# Minibinder variants against a bacterial putative restriction endonuclease

A tryptophan on one of the target's helices marks this site, with a valine and an isoleucine nearby and glutamates at the margins. The target is a bacterial protein containing a putative restriction endonuclease domain, and the binder is a helical miniprotein of 65 residues.

Target sequence: MSLQARPHVTAQEYLAWERRQETRHEYVDGEIYAMTGASREHNLVCGNTFAALHAQLRATPCEVYNNDMRVKVSETGIYTYPDIVIACADPQFEDAEVDTLLNPTLIIEVLSDSTEHYDRGTKFQHYRTLASLQDYLLVAQTESRVEHYVREAGSRWLLTEYRGLDDKLELVSVGCRLLLREMYERVPL

Starting binder sequence: DPERLGQAALEFLNAYREDKSADGQRIAELGRLVFQLYLRGTDPAAFERAVEETFGLVAEVERRQ

The two are predicted to dock like this:
Amino acid sequence: MSLQARPHVTAQEYLAWERRQETRHEYVDGEIYAMTGASREHNLVCGNTFAALHAQLRATPCEVYNNDMRVKVSETGIYTYPDIVIACADPQFEDAEVDTLLNPTLIIEVLSDSTEHYDRGTKFQHYRTLASLQDYLLVAQTESRVEHYVREAGSRWLLTEYRGLDDKLELVSVGCRLLLREMYERVPL
Amino acid sequence: DPERLGQAALEFLNAYREDKSADGQRIAELGRLVFQLYLRGTDPAAFERAVEETFGLVAEVERRQ
């Protein structure tokens, strides 16, 4: 009685099922991954950063979403829930449910011990295939550290690392500025 | 209850997905199958067999600690 190895869930099956769930799951190459809960520090960094961006985007054609916005990377077929997502001008969605964004301009991931290698490595490889993506940020929760990747011409990405609480970074693609001291407000460092 | 069994299968898959042992890899494969059969809902006999095999193997593995 030999079972066939590696049955695959289709993206259509995943999405129909995921829309009925109370908790979120990511979809990668036919596999479904439950998302884990976030620490106090992760929640504070996400909340502080979201609030700063939201305040600056109010009069612009950009919208900022929290980690309830599903993102599909159309070239690689993955579905993820980034911690913070910005879409500008003409946000496009997979279907009439308007719950799965296709063209994020900026993505922020707040690092945890369990996700850091994936967020820095393979996940970023997926995100780089998004033609819309101009900025990718990796934000540490255990120290003051932001890694900012900016898309350049010719398939290049510029990495700048910020470690000082008085450092600020320019998000030119969305017209925002982030001060590390604000991102880490009340976070025990 | 097929939904509960499907959810349990997903939990087993997540727990054993990166387990390198033969039994752990088998549990992950069976969990994927149970979950797929649950989602499609078109083959109840296959679903029942996959569930029995999955839960039996998990019980055996957990008995060994």

Every structure and binding effect here is computed, not measured.

In the starting model, binder L10, F35, Y38 and L39 gather around that tryptophan, target W17. Binder R17 and R32 pair with target E31, and binder R40 with target E13. Each variant is compared with the parent sequence, the best design at that point.

## 1. R32H

In a phrase, the prediction for R32H is far worse. Binder R32, on helix 2, lies against target E31 and forms a salt bridge with it. With histidine, the binder has no reliable placement. Shorter and mostly uncharged, histidine probably cannot sustain the pairing.

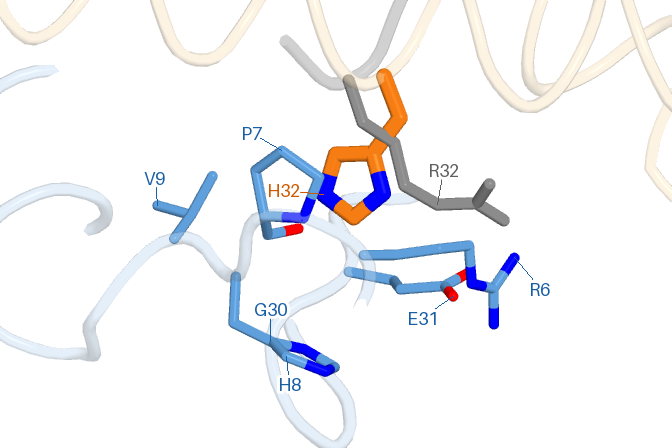
R32H, with the old side chain in gray, the new one in orange, and target R6, P7, H8, V9, G30 and E31 in blue. Each close-up shows one of several predicted models, with close polar atoms joined by dashes; some don't hold up in repeat predictions, and the text doesn't count them.

## 2. R32V

With R32V, predicted binding suffers, though less than with histidine. Valine has neither the reach nor the charge to pair with target E31. The binder's position is uncertain, so contacts cannot explain the milder penalty.

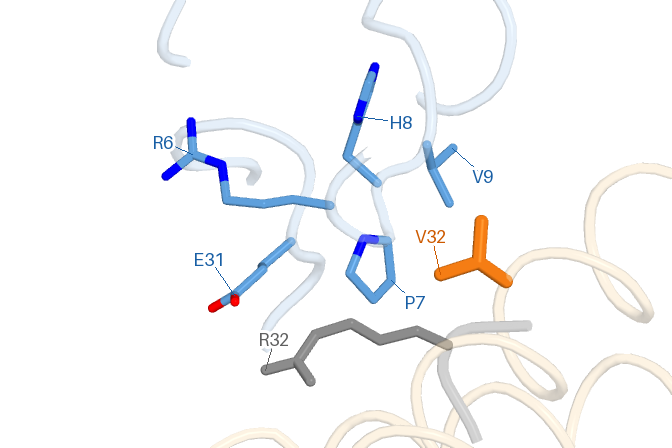
R32V beside target R6, P7, H8, V9 and E31.

## 3. A45E

The consequence of A45E is that modelled binding holds about level. Neither alanine nor glutamate makes a lasting target contact from this helix 3 position. The parent sequence keeps A45.

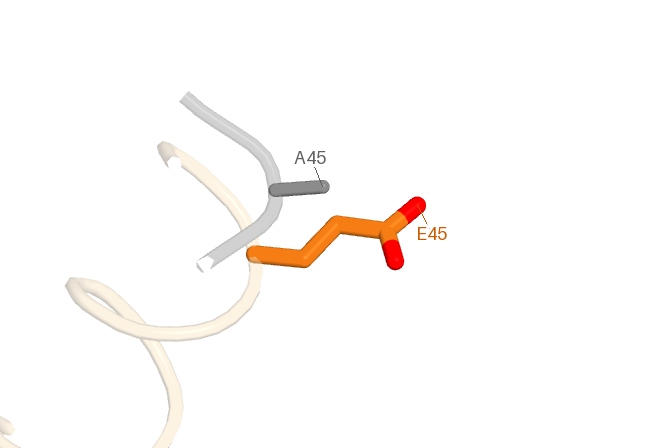
A45E, with no target residue near enough to draw.

## 4. R32W

As a variant of the parent sequence, R32W is predicted to be a much weaker binder. No dependable bound arrangement emerges. All three replacements give up arginine's positive charge and flexible reach, suggesting that bulk cannot substitute for the salt bridge to target E31.

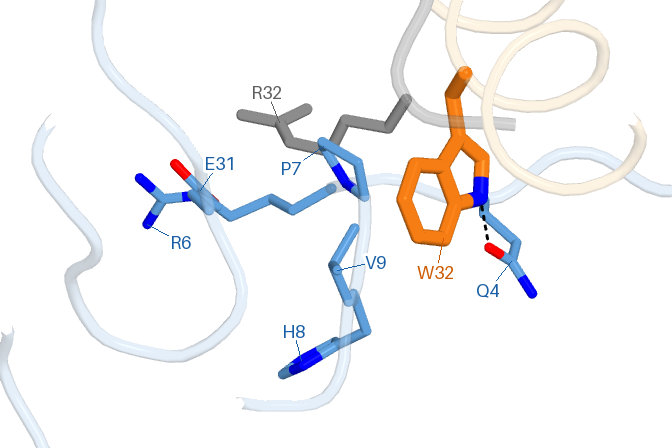
R32W among target Q4, R6, P7, H8, V9 and E31.

## 5. L10M, F35L and L39A

The computed verdict on L10M, F35L and L39A together is far worse. In the parent sequence all three residues touch target W17, with binder L10 and F35 also meeting target I32, and binder F35 and L39 meeting target V9. The variant has no well-defined docking. Losing a ring and shortening a leucine plausibly hollows out this cluster, but no single mutation can be blamed.

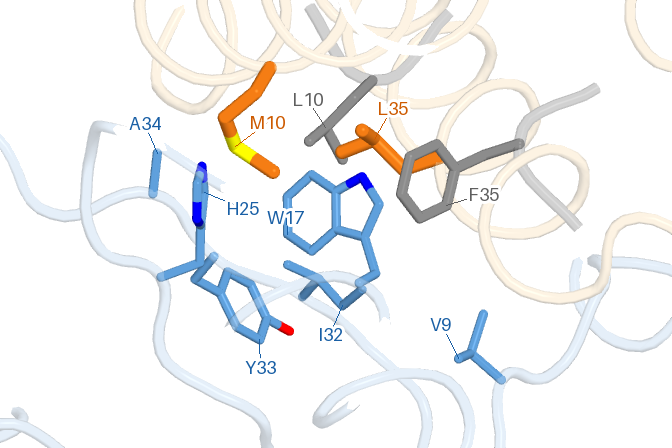
L10M and F35L with target V9, W17, H25, I32, Y33 and A34.

## 6. Q36V

With Q36V, predicted binding improves. On helix 2, glutamine hydrogen-bonds to the backbone of target H8, whereas valine rests against target P7. A compact nonpolar contact with the proline ring may be worth more than a hydrogen bond that competes with water. Q36V enters the parent sequence.

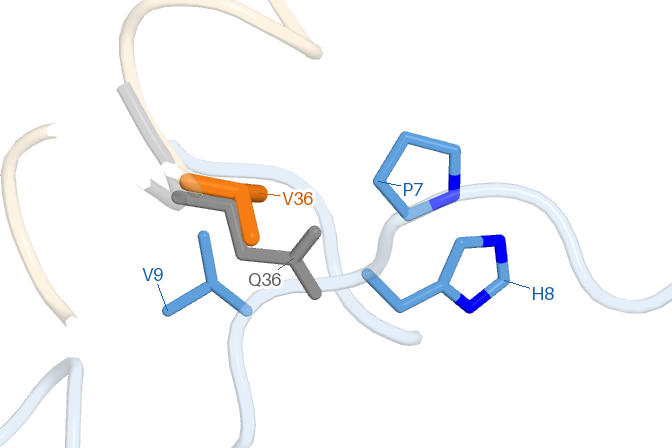
Q36V next to target P7, H8 and V9.

## 7. N14F, F35L and L39Y

The combined effect of N14F, F35L and L39Y is a steep fall in modelled binding. Binder N14 only grazes target I32, Y33 and A34, while binder F35 and L39 cover target V9 and W17. The variant cannot be placed with confidence. Disrupted hydrophobic packing is a likely cause, although the mutations are not separated here.

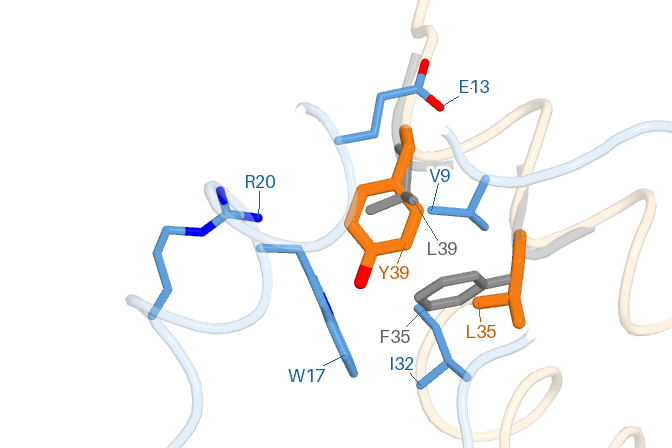
L39Y and F35L laid onto the earlier design's pose, with target V9, E13, W17, R20 and I32.

## 8. L39E

Relative to the parent sequence, L39E is expected to bind far more weakly. Leucine sits against target V9 and W17, and glutamate leaves the complex unresolved. Burying a carboxylate on that nonpolar surface, close to target E13, is probably costly.

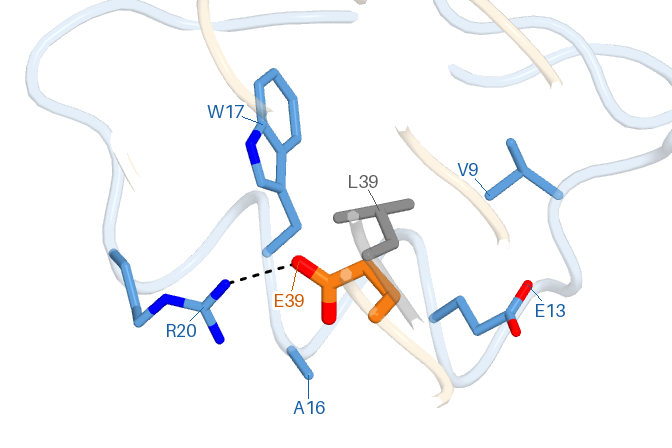
L39E facing target V9, E13, A16, W17 and R20.

## 9. Q7N

In a word, the prediction for Q7N is better. Glutamine on helix 1 hydrogen-bonds to target Q21. Asparagine, a methylene shorter, keeps that bond and adds both packing and a hydrogen bond with target W17. Elsewhere, target R20 gains a salt bridge from binder E3 and a hydrogen bond from binder Y38, perhaps because the shorter side chain lets the binder settle closer. Q7N is carried forward.

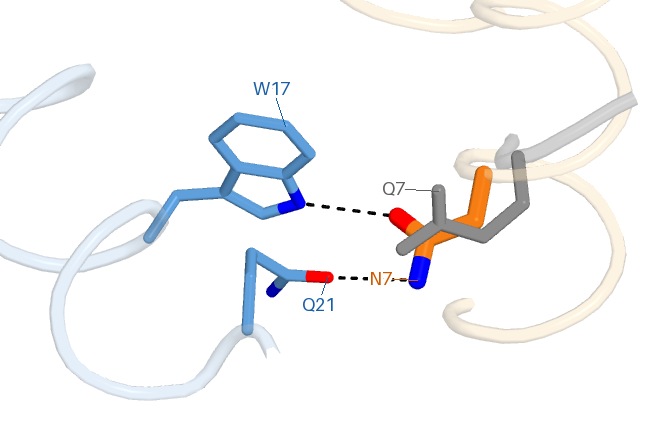
Q7N with target W17 and Q21.

## 10. R40N

As for R40N, computed binding suffers. In the parent sequence, binder R40 lies along target E13, forms a salt bridge with it and hydrogen-bonds to the backbone of target H8. Asparagine merely brushes E13. A new hydrogen bond from binder E3 to target Q21 and packing of binder L39 against target E13 apparently do not compensate.

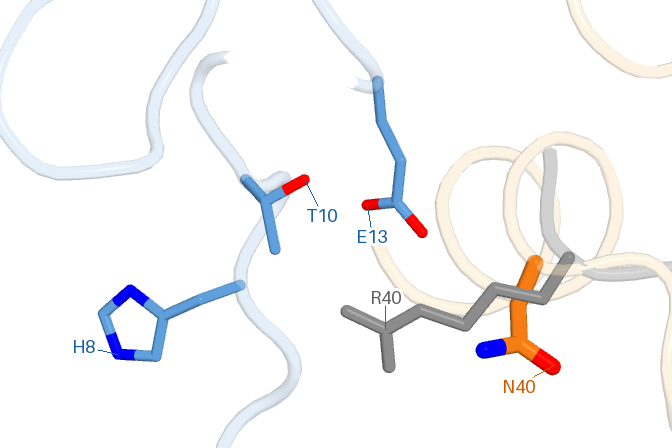
R40N near target H8, T10 and E13.

## 11. V36L

The consequence of V36L is that predicted binding worsens sharply. Valine fits against target P7, but leucine yields no trustworthy binding geometry. Since both are nonpolar, size or branching seems to matter beside this loop. V36 stays.

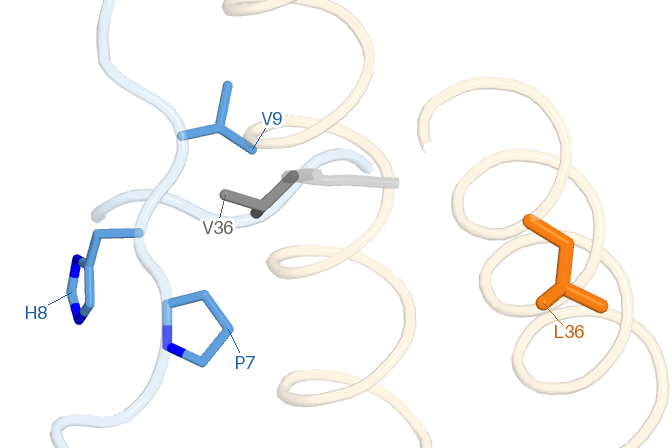
V36L laid onto the earlier design's pose, with target P7, H8 and V9.

## 12. A15R, E29D and A50L

The variant carrying A15R, E29D and A50L is predicted to be a stronger binder than the parent sequence. The positions lie on helices 1, 2 and 3, respectively, and none touches the target consistently before or after. The contacts do not explain the gain, and no mutation can be singled out. All three join the parent sequence.

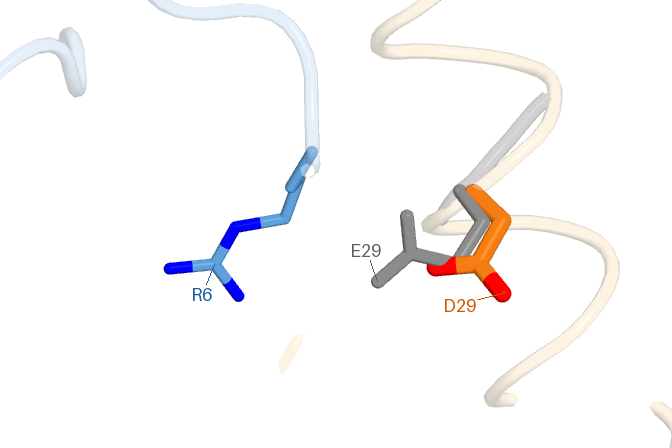
E29D with target R6.

## 13. F35N

The modelled verdict on F35N is far worse. Phenylalanine on helix 2 spans target V9, W17 and I32, and with asparagine the binder finds no convincing position. A small polar amide presumably cannot cover this broad hydrophobic patch.

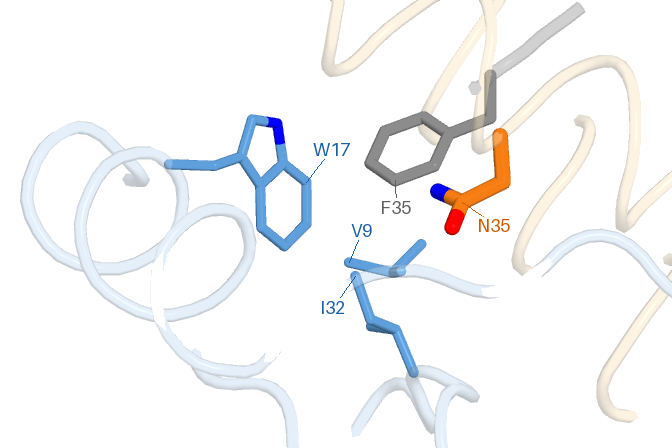
F35N opposite target V9, W17 and I32.

## 14. L39F

With L39F, predicted binding suffers heavily. Phenylalanine retains leucine's contacts with target V9 and W17 and also reaches target E13. However, binder Y38 loses its packing against W17, and binder R40 its packing against E13. The larger ring appears to crowd its neighbours, so an added contact can accompany a poorer overall fit.

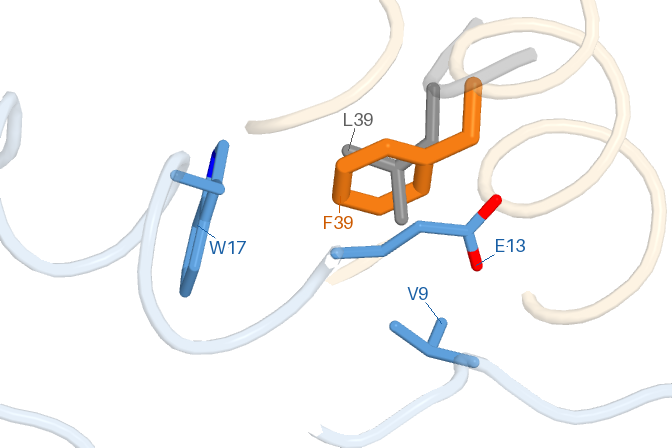
L39F against target V9, E13 and W17.

## 15. R17L

The effect of R17L is that computed binding worsens. From helix 1, binder R17 forms a salt bridge with target E31, hydrogen-bonds to the backbone of target I32 and leans on target Y33. Leucine preserves only the Y33 contact. Binder N14 gains a hydrogen bond to the backbone of target A34, seemingly too little to replace arginine's polar interactions.

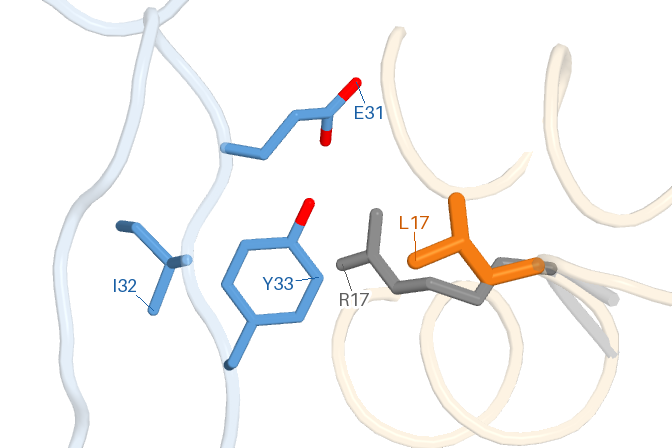
R17L alongside target E31, I32 and Y33.

## 16. A8I, L33R and A45R

The variant with A8I, L33R and A45R is expected to bind about as well as the parent sequence. Binder positions 8 and 45 make no persistent target contact in either form. Binder L33 skims target P7, while arginine there packs against P7 and hydrogen-bonds to the backbone of target Q4. These contacts bring no net benefit in this combination, and the mutations are not kept.

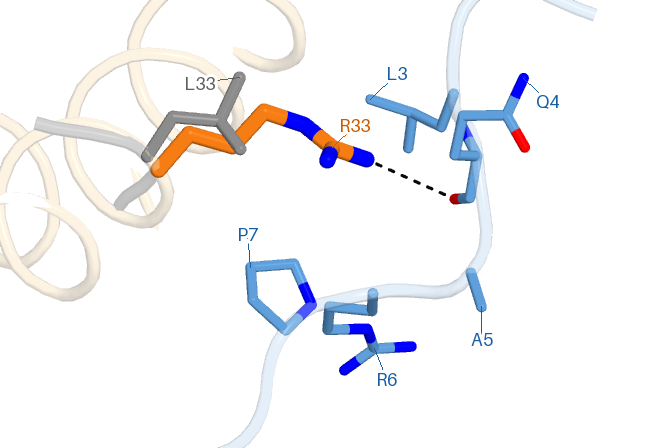
L33R beside target L3, Q4, A5, R6 and P7.

## The best design

The top-ranked design carries Q7N, A15R, E29D, Q36V and A50L. It is predicted to bind far better than the starting sequence, and its interface is modelled with confidence.

Final binder sequence: DPERLGNAALEFLNRYREDKSADGQRIADLGRLVFVLYLRGTDPAAFERLVEETFGLVAEVERRQ

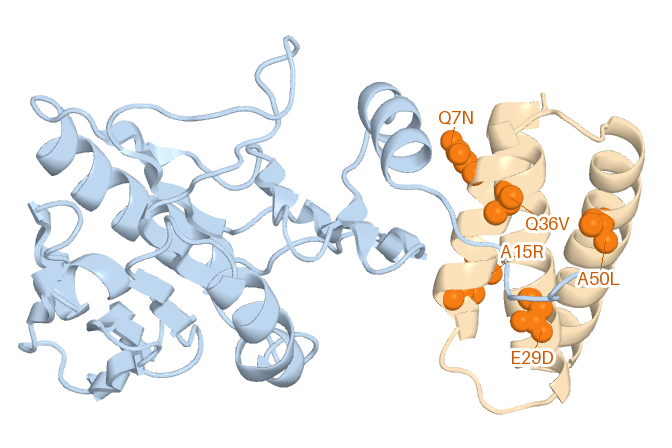
The whole final complex, with the target in pale blue, the binder in pale orange and side chains that differ from the start as orange spheres.

## What this target wants from a binder

The predictions favor a closely fitted hydrophobic cluster over target V9, W17 and I32, supplied by binder L10, F35, Y38 and L39. Position 35 does best with phenylalanine and position 39 with leucine, while L10 and Y38 are not tested individually. Beside this cluster, compact side chains are preferred: asparagine at binder position 7 for target W17 and Q21, and valine at position 36 for target P7.

At the margins, the predictions favor long, positive side chains, with binder R17 and R32 paired to target E31 and binder R40 to target E13. They argue against replacing those arginines with neutral residues, putting a small polar residue at 35, placing a negative charge or an aromatic ring at 39, or lengthening valine to leucine at 36.